# Tuning an antibody against the Hillarin LIM domain

The starting design is an antibody Fv modelled against the zinc-binding LIM domain of Hillarin from Drosophila melanogaster, where it sits mostly on loops.

Target: STCLRCSETVYQVDRVGPLKDFTFFHSGCFKCVHCGTKLTLKTYFNNQHKQDDKEVYCSSHVPKSGPG

Starting design: VH: QVQLVQSGAEVKKPGSSVKVSCKASGYTFTSSLISWVRQAPGQGLEYLGIIVERTGVTNYNEKFKGRVTITADKSTSTAYMELSSLRSEDTAVYYCARRNIGYDDSSASKAVWGQGTMVTVSS VL: DVVMTQSPLSLPVTLGQPASISCRSSQSLYKEDQEVQLYWFQQRPGQSPRRLIYKVSNRDSGVPDRFSGSGSGTDFTLKISRVEAEDVGVYYCMQNSYSPATFGQGTKLEIK

Folding the sequences together gives this model.
């Protein structure tokens, strides 16, 4: 498996995922793409307004609906 | 090794638009976030918006609603900021800045700023 | 928007002496399940800004250890333990705990 964030191999002991569209992250890469705050499986968000967006966000920076 | 080179200075009339480019070299593959910030002469810094280079997802300062558009061209490693309906108060140096969000908690790895682009709006 | 207020706005310092810059936010930057996104930037005369401190207290690579950041809630501080001639410039705090990112108005550090 390849980490979406850094493109390096993710081994089982350090794996977060599978998430949306079978996406994986290293646990250390599992951070908001905008601000870099650490995320957990209980605190992350996916972009609900762009189907091909596999990135992960915090509540403060998850894209909101409406004109962008 | 990462460098950001911005397009040259521009002189514009009120009501027109300006598009500033920001070309990256020596960059890493993933998770680049390009921010745009401006600084009016003698004044402080003001955030305009960001783009996630890989996905094209943007976030804008609502103060500029409808006037700012940020885009990126992955094939040329270039981000663009276009500001429309220019006013004299838009006279400023415009900066791009790039960073990656990755495994190392420093994540400051190569938080790099462009040299700035002076945009002067005058009649 | 979160307003960031710096003090002082002008800071003359004798070479070799400590300097301290305050940054206060209009609302708490604490959020239970997030790291506080409070940053400090330095802008030397005629140069682009440079990030010094991220997430309140972490120095960027290559930043001298005489720079330190601290704070919580609404009150944050950048300290320089011994000011050197190369430290002249304008210092900005910035928050990104809330969108949009916002900067303080800047503190101009000068050698007196």

All structures and binding effects here come from computation, with nothing measured. Numbering is sequential along each chain, and residues without a chain label belong to the target.

At the center, heavy-chain Leu33, Ile50 and Val52 cover target Val33 and His34. Heavy-chain CDR3 reaches Lys31 and a short helix, while the light-chain loops follow Cys35 to Lys38 and Cys58 to His61. Each mutant is built on the best design so far, the baseline.

## Heavy-chain F29T/light-chain S97T

Q: Heavy-chain Phe29 grazes Ser7, and the light-chain Ser97 backbone hydrogen-bonds to Ser60. Would threonine at both weaken predicted binding?

A: Yes. The Ser60 bond survives, but the Ser7 touch goes and heavy-chain CDR3 loses contacts with Lys31 and Gly36. The phenylalanine may support the neighboring loops.

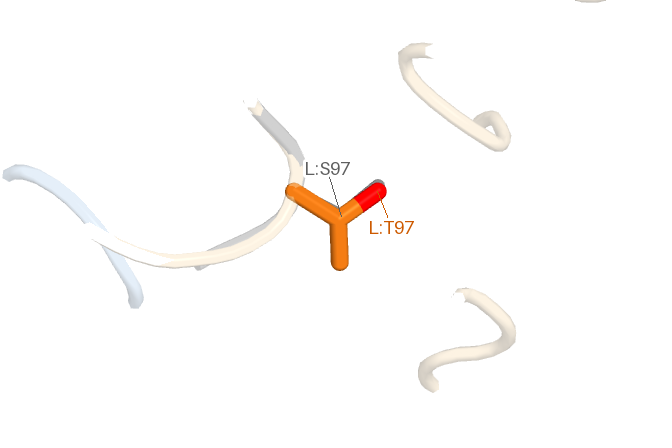
Light-chain S97T, old side chain gray and new orange, with no target residue (blue elsewhere) close enough to draw. Dashes in these pictures mark polar contacts in a single prediction; the text follows the consensus of the predictions, so the two can differ.

## Heavy-chain F29N/light-chain E35Y

Q: Heavy-chain Phe29 skims Ser7, while light-chain Glu35 hydrogen-bonds with Thr37 and Lys38. How does this mutant compare?

A: Far behind in predicted binding. No reliable pose emerges, so contacts cannot tell us which substitution is responsible.

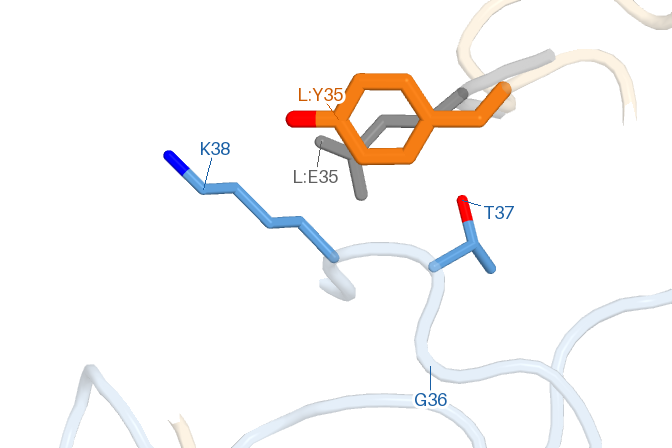
Light-chain E35Y with target Gly36, Thr37 and Lys38.

## Light-chain E35D

Q: Does shortening this glutamate beside Thr37 and Lys38 improve, impair or maintain binding?

A: Predicted binding holds. Aspartate keeps the Thr37 contacts but loses the bond to the Lys38 backbone, suggesting a shorter acid suffices.

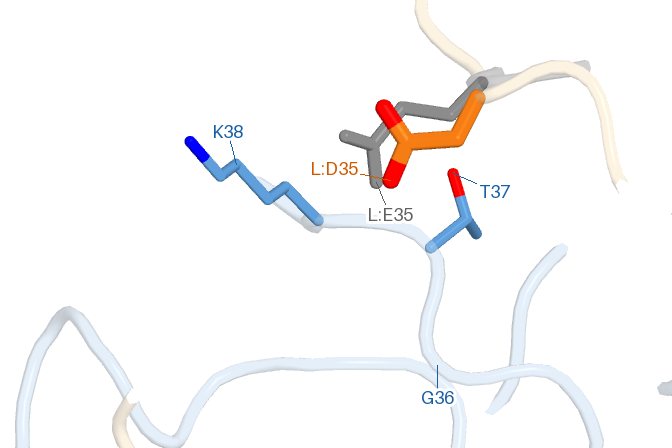
Light-chain E35D with target Gly36, Thr37 and Lys38.

## Heavy-chain I101V/light-chain Q37K

Q: Heavy-chain Ile101 rests against Lys31 and Gly36, and light-chain Gln37 against Cys35. Do these substitutions help or hurt?

A: Neither, by prediction. Valine shifts to Arg5 and Val33, while lysine keeps Cys35 and adds Thr37. Gains may offset losses.

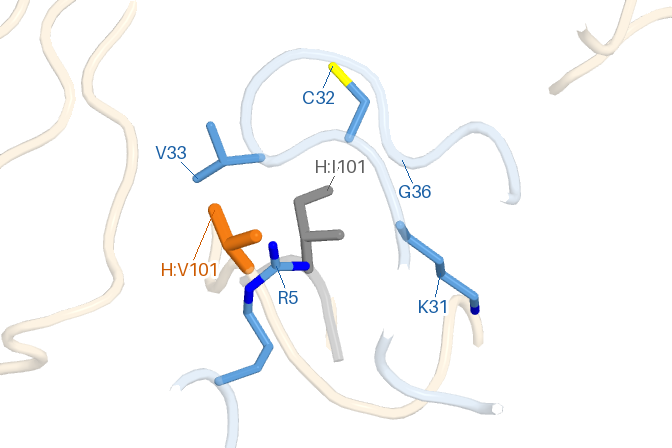
Heavy-chain I101V with target Arg5, Lys31, Val33 and Gly36.

## Heavy-chain T55N/light-chain D33T

Q: The heavy-chain Thr55 backbone bonds to Lys50, and light-chain Asp33 touches Thr43. Does replacing them affect predicted binding?

A: Apparently not. Both contacts persist, and asparagine adds hydrogen bonds to Asp53 and Tyr57, which may merely replace bonds to water.

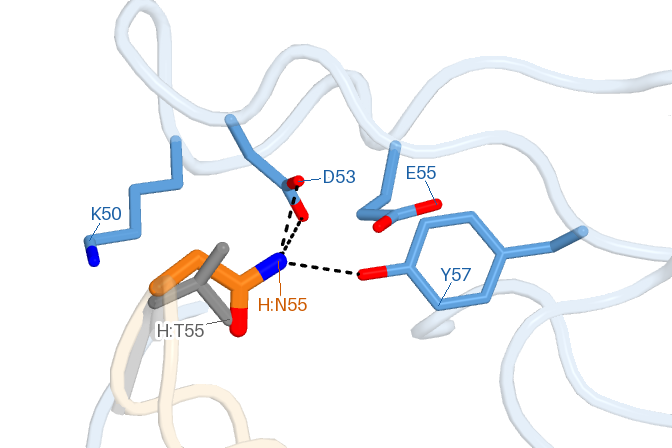
Heavy-chain T55N with target Lys50, Asp53 and Tyr57.

## Light-chain Q34L

Q: This glutamine lies against Cys58 and hydrogen-bonds to Ser59 and Ser60. Would leucine bind less well?

A: No, it is predicted to bind better and becomes the baseline. Leucine stays on Cys58 without the serine bonds, while heavy-chain Asn59 and light-chain Asn96 gain His34 contacts. A nonpolar side chain probably costs less to bury here than an amide.

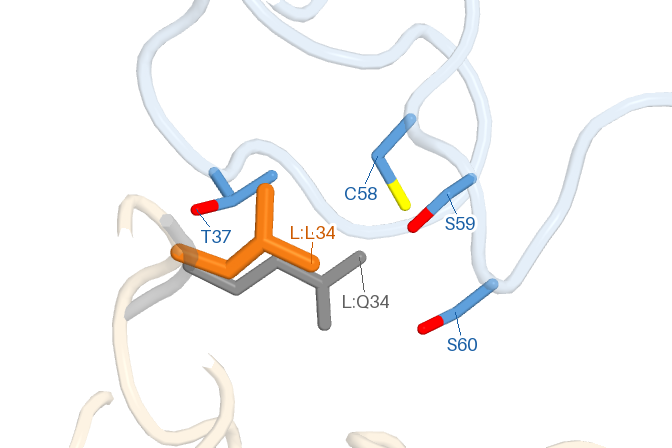
Light-chain Q34L with target Cys58, Ser59 and Ser60.

## Heavy-chain T30W/I50N

Q: Heavy-chain Thr30 now has no stable contact, while heavy-chain Ile50 presses on His34. How does this mutant stack up?

A: It is predicted to fall far behind, with no dependable pose. Lost hydrophobic cover on His34 or tryptophan's bulk could be responsible.

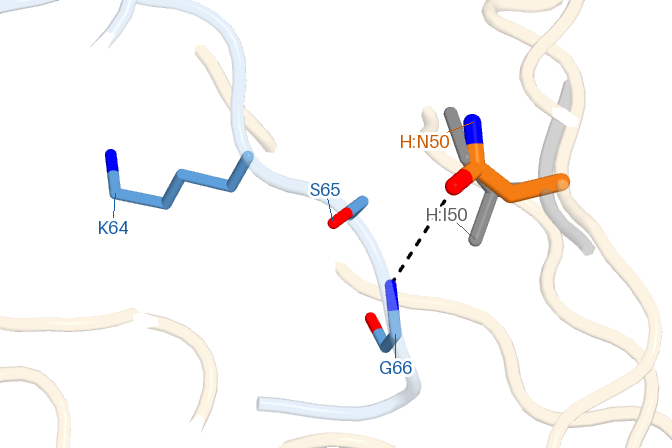
Heavy-chain I50N, the old binder overlaid on the new pose, with target Lys64, Ser65 and Gly66.

## Heavy-chain S31I/I101D

Q: Heavy-chain Ser31 bonds to the Arg5 backbone, and heavy-chain Ile101 meets Lys31 and Gly36. Is binding improved, impaired or maintained?

A: Predicted binding is greatly impaired. The new isoleucine makes no lasting contact, and aspartate sits against Arg5 and Val33, near Glu55. Repulsion between the acids and the missing hydrogen bond may both contribute.

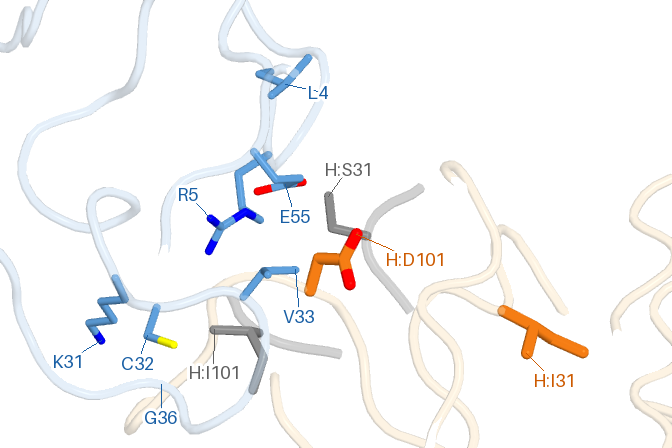
Heavy-chain S31I/I101D with target Arg5, Lys31, Val33 and Glu55.

## Heavy-chain L33T/V52I

Q: Heavy-chain Leu33 touches His34, and heavy-chain Val52 touches Val33. Does this pair help or hurt?

A: It helps predicted binding and joins the baseline. Threonine only brushes Val33, isoleucine spans Val33 and Tyr57, and heavy-chain Arg99 gains a bond to the Cys35 backbone. Redistributing bulk may improve the fit, though neither substitution is tested alone.

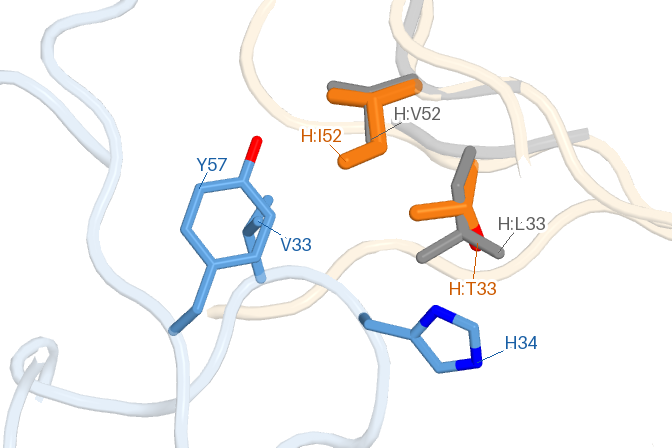
Heavy-chain L33T/V52I with target Val33, His34 and Tyr57.

## Heavy-chain S31R/R54M

Q: Heavy-chain Ser31 now hydrogen-bonds to Glu55, while heavy-chain Arg54 forms a salt bridge with it and bonds to the Leu4 backbone. Does changing them matter?

A: Yes, predicted binding weakens sharply, leaving no trustworthy pose. Removing both of these Glu55 partners is a plausible cause.

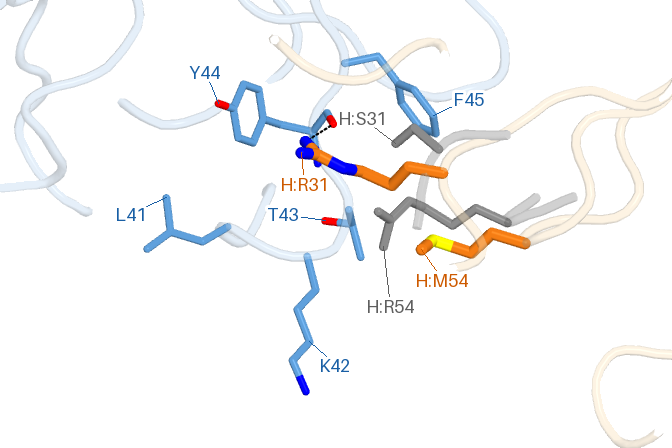
Heavy-chain S31R/R54M, the old binder overlaid on the new pose, with target Leu41 through Phe45.

## Heavy-chain Y103R/light-chain S97T

Q: Heavy-chain Tyr103 lies on Gly28 and Cys29 with a backbone bond to Lys31, and light-chain Ser97 bonds to Ser60. Would this mutant bind less well?

A: No, it is predicted to bind slightly better, and both substitutions carry forward. Arginine covers His26 as well as the helix, threonine keeps the Ser60 bond, and light-chain Lys31 gains one to Ser59. The broader contact may help, but credit cannot be divided.

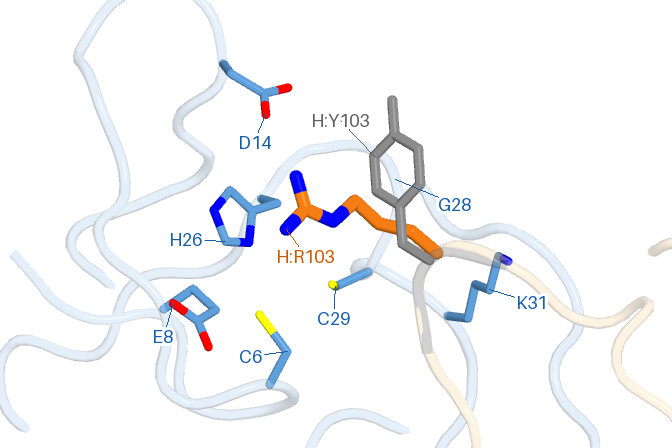
Heavy-chain Y103R with target His26, Gly28, Cys29 and Lys31.

## Heavy-chain A108L

Q: This alanine has no persistent target contact. How does leucine compare?

A: Roughly level in predicted binding, probably because leucine also stays clear of the target.

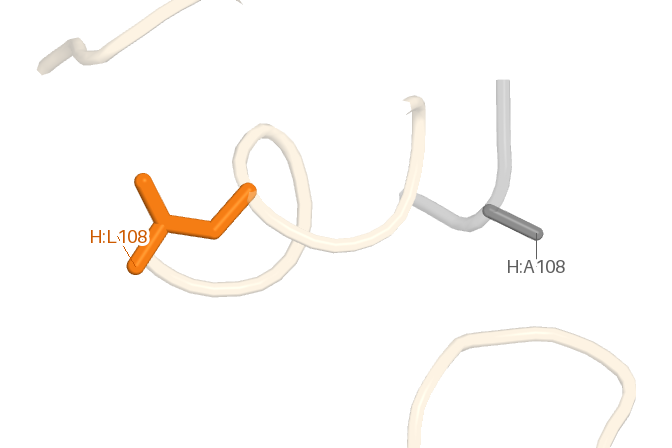
Heavy-chain A108L, the old binder overlaid on the new pose, with no target residue close enough to draw.

## Heavy-chain R103H

Q: This arginine covers His26, Gly28 and Cys29. Does histidine improve, impair or maintain binding?

A: It is expected to maintain it. Histidine keeps Gly28 and makes a backbone bond to Lys31, so arginine's reach seems dispensable.

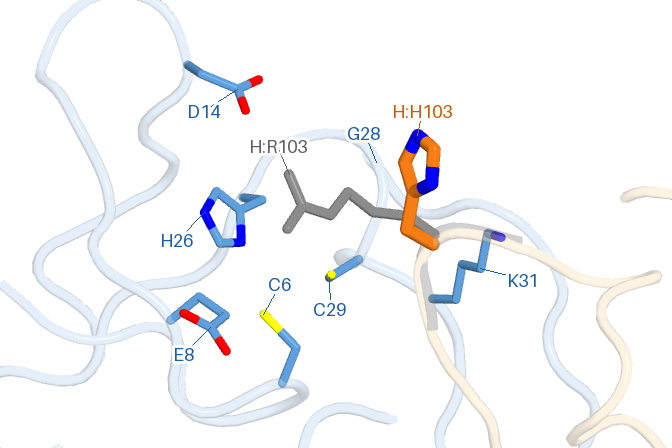
Heavy-chain R103H with target His26, Gly28, Cys29 and Lys31.

## Heavy-chain S106D/light-chain T97G

Q: Heavy-chain Ser106 has no regular partner, and the light-chain Thr97 backbone bonds to Ser60. Do these substitutions help or hurt?

A: They probably hurt predicted binding. Aspartate gains a salt bridge to Lys31, but heavy-chain Asp105 loses its own. Glycine keeps the Ser60 bond yet may loosen its loop.

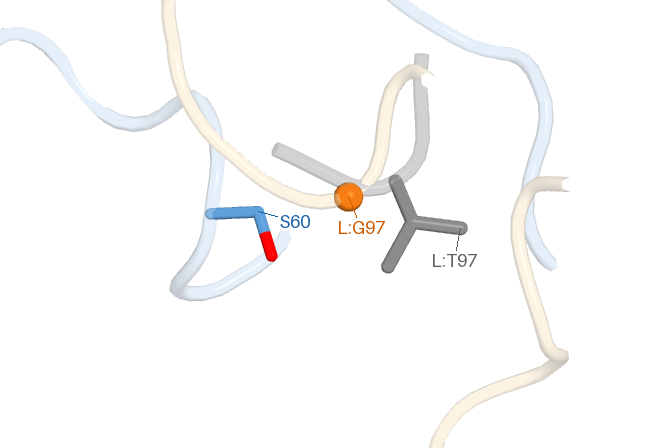
Light-chain T97G with target Ser60.

## Heavy-chain S109K/light-chain E35D

Q: Heavy-chain Ser109 sits off the interface, while light-chain Glu35 holds Thr37 and Lys38. Does this pair affect predicted binding?

A: It doesn't appear to. Lysine finds no partner, and aspartate hydrogen-bonds with both target residues, again suggesting either acid serves.

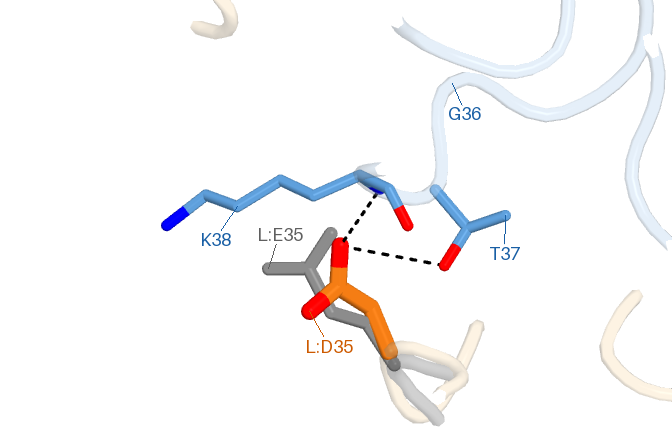
Light-chain E35D beside target Gly36, Thr37 and Lys38.

## Heavy-chain R103Q/light-chain Q37H

Q: Heavy-chain Arg103 lies across His26, Gly28 and Cys29, and light-chain Gln37 meets Cys35. Would this mutant bind less well?

A: Yes, by prediction. Both keep their contacts and add hydrogen bonds, glutamine to His26 and histidine to Thr37, while light-chain Lys55 loses its bond to Gly36. These contacts do not clearly explain the decline.

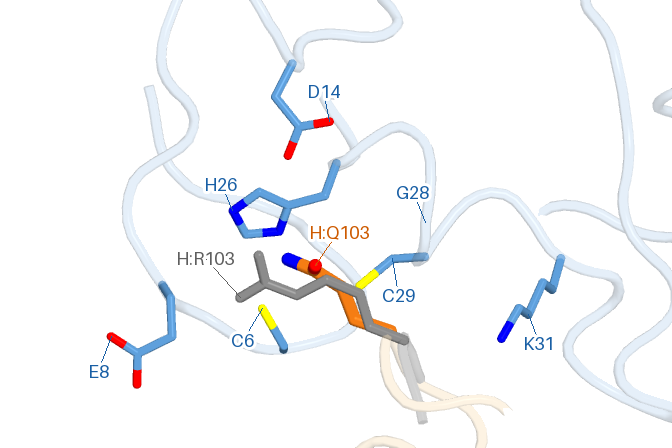
Heavy-chain R103Q with target His26, Gly28, Cys29 and Lys31.

## Light-chain S99L

Q: This serine lightly touches Ser60 and His61. How does leucine stack up?

A: Probably behind in predicted binding. Leucine presses on His61, but light-chain Asn96 loses a bond there and heavy-chain Asn59 leaves His34, suggesting crowding.

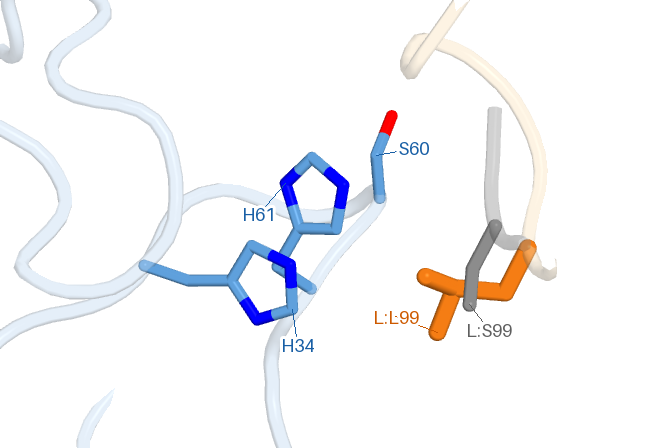
Light-chain S99L with target His34, Ser60 and His61.

## Heavy-chain I50V/V57W

Q: Heavy-chain Ile50 covers His34, while heavy-chain Val57 skims Asn47, Lys50, Asp53, Tyr57 and Pro63. Is binding improved, impaired or maintained?

A: Predicted binding is impaired. Valine keeps His34, and tryptophan settles against Asn47, His49, Lys50 and Pro63, but heavy-chain Asp105 loses its Lys31 salt bridge. The large ring or thinner central packing may shift the fit.

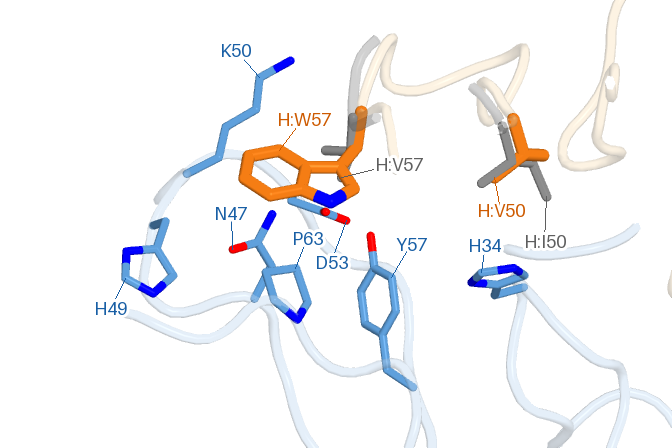
Heavy-chain I50V/V57W with target His34, Asn47, His49, Lys50 and Pro63.

## Heavy-chain T55H/light-chain E35H

Q: Heavy-chain Thr55 grazes Lys50 and Asp53, and light-chain Glu35 engages Thr37 and Lys38. Do two histidines affect binding?

A: Yes, predicted binding drops steeply. The heavy-chain histidine touches Asp53, while the light-chain histidine loses Thr37 packing and the Lys38 backbone bond. Losing an acid near Lys38 may matter, though neither substitution is isolated.

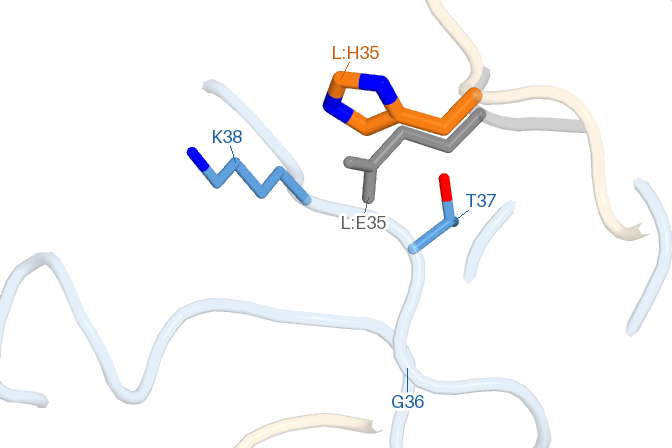
Light-chain E35H with target Gly36, Thr37 and Lys38.

## What this target wants

The best design combines heavy-chain L33T/V52I/Y103R with light-chain Q34L/S97T. It has a confidently modelled interface and is predicted to bind far better than the start.

Final design: VH: QVQLVQSGAEVKKPGSSVKVSCKASGYTFTSSTISWVRQAPGQGLEYLGIIIERTGVTNYNEKFKGRVTITADKSTSTAYMELSSLRSEDTAVYYCARRNIGRDDSSASKAVWGQGTMVTVSS VL: DVVMTQSPLSLPVTLGQPASISCRSSQSLYKEDLEVQLYWFQQRPGQSPRRLIYKVSNRDSGVPDRFSGSGSGTDFTLKISRVEAEDVGVYYCMQNTYSPATFGQGTKLEIK

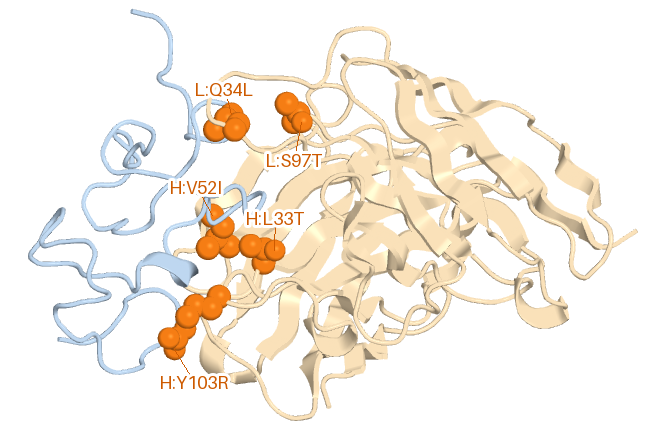
The final complex, target pale blue and binder pale orange, with substituted side chains as orange spheres.

The predictions favor a compact hydrophobic center, with isoleucines at heavy-chain 50, 52 and 101 around target Val33 and His34, alongside a smaller residue at heavy-chain 33. Leucine at light-chain 34, beside Cys58, is the only gain traced to a single substitution.

Around that center, they favor keeping the polar contacts: heavy-chain Ser31 and Arg54 on the Arg5 and Leu4 backbone, heavy-chain Arg99 on Cys35, heavy-chain Asp105 on Lys31, and light-chain Asn96 on His34 and His61. Light-chain 35 accepts either acid, and heavy-chain 103 accepts arginine or histidine.

The warnings come mostly from paired substitutions, so they are tentative. The predictions discourage replacing heavy-chain Phe29 with small polar residues, making heavy-chain 50 or 101 polar, putting a ring at light-chain 35, and adding bulk at heavy-chain 57 or light-chain 99. Extra hydrogen bonds alone do not reliably improve predicted binding.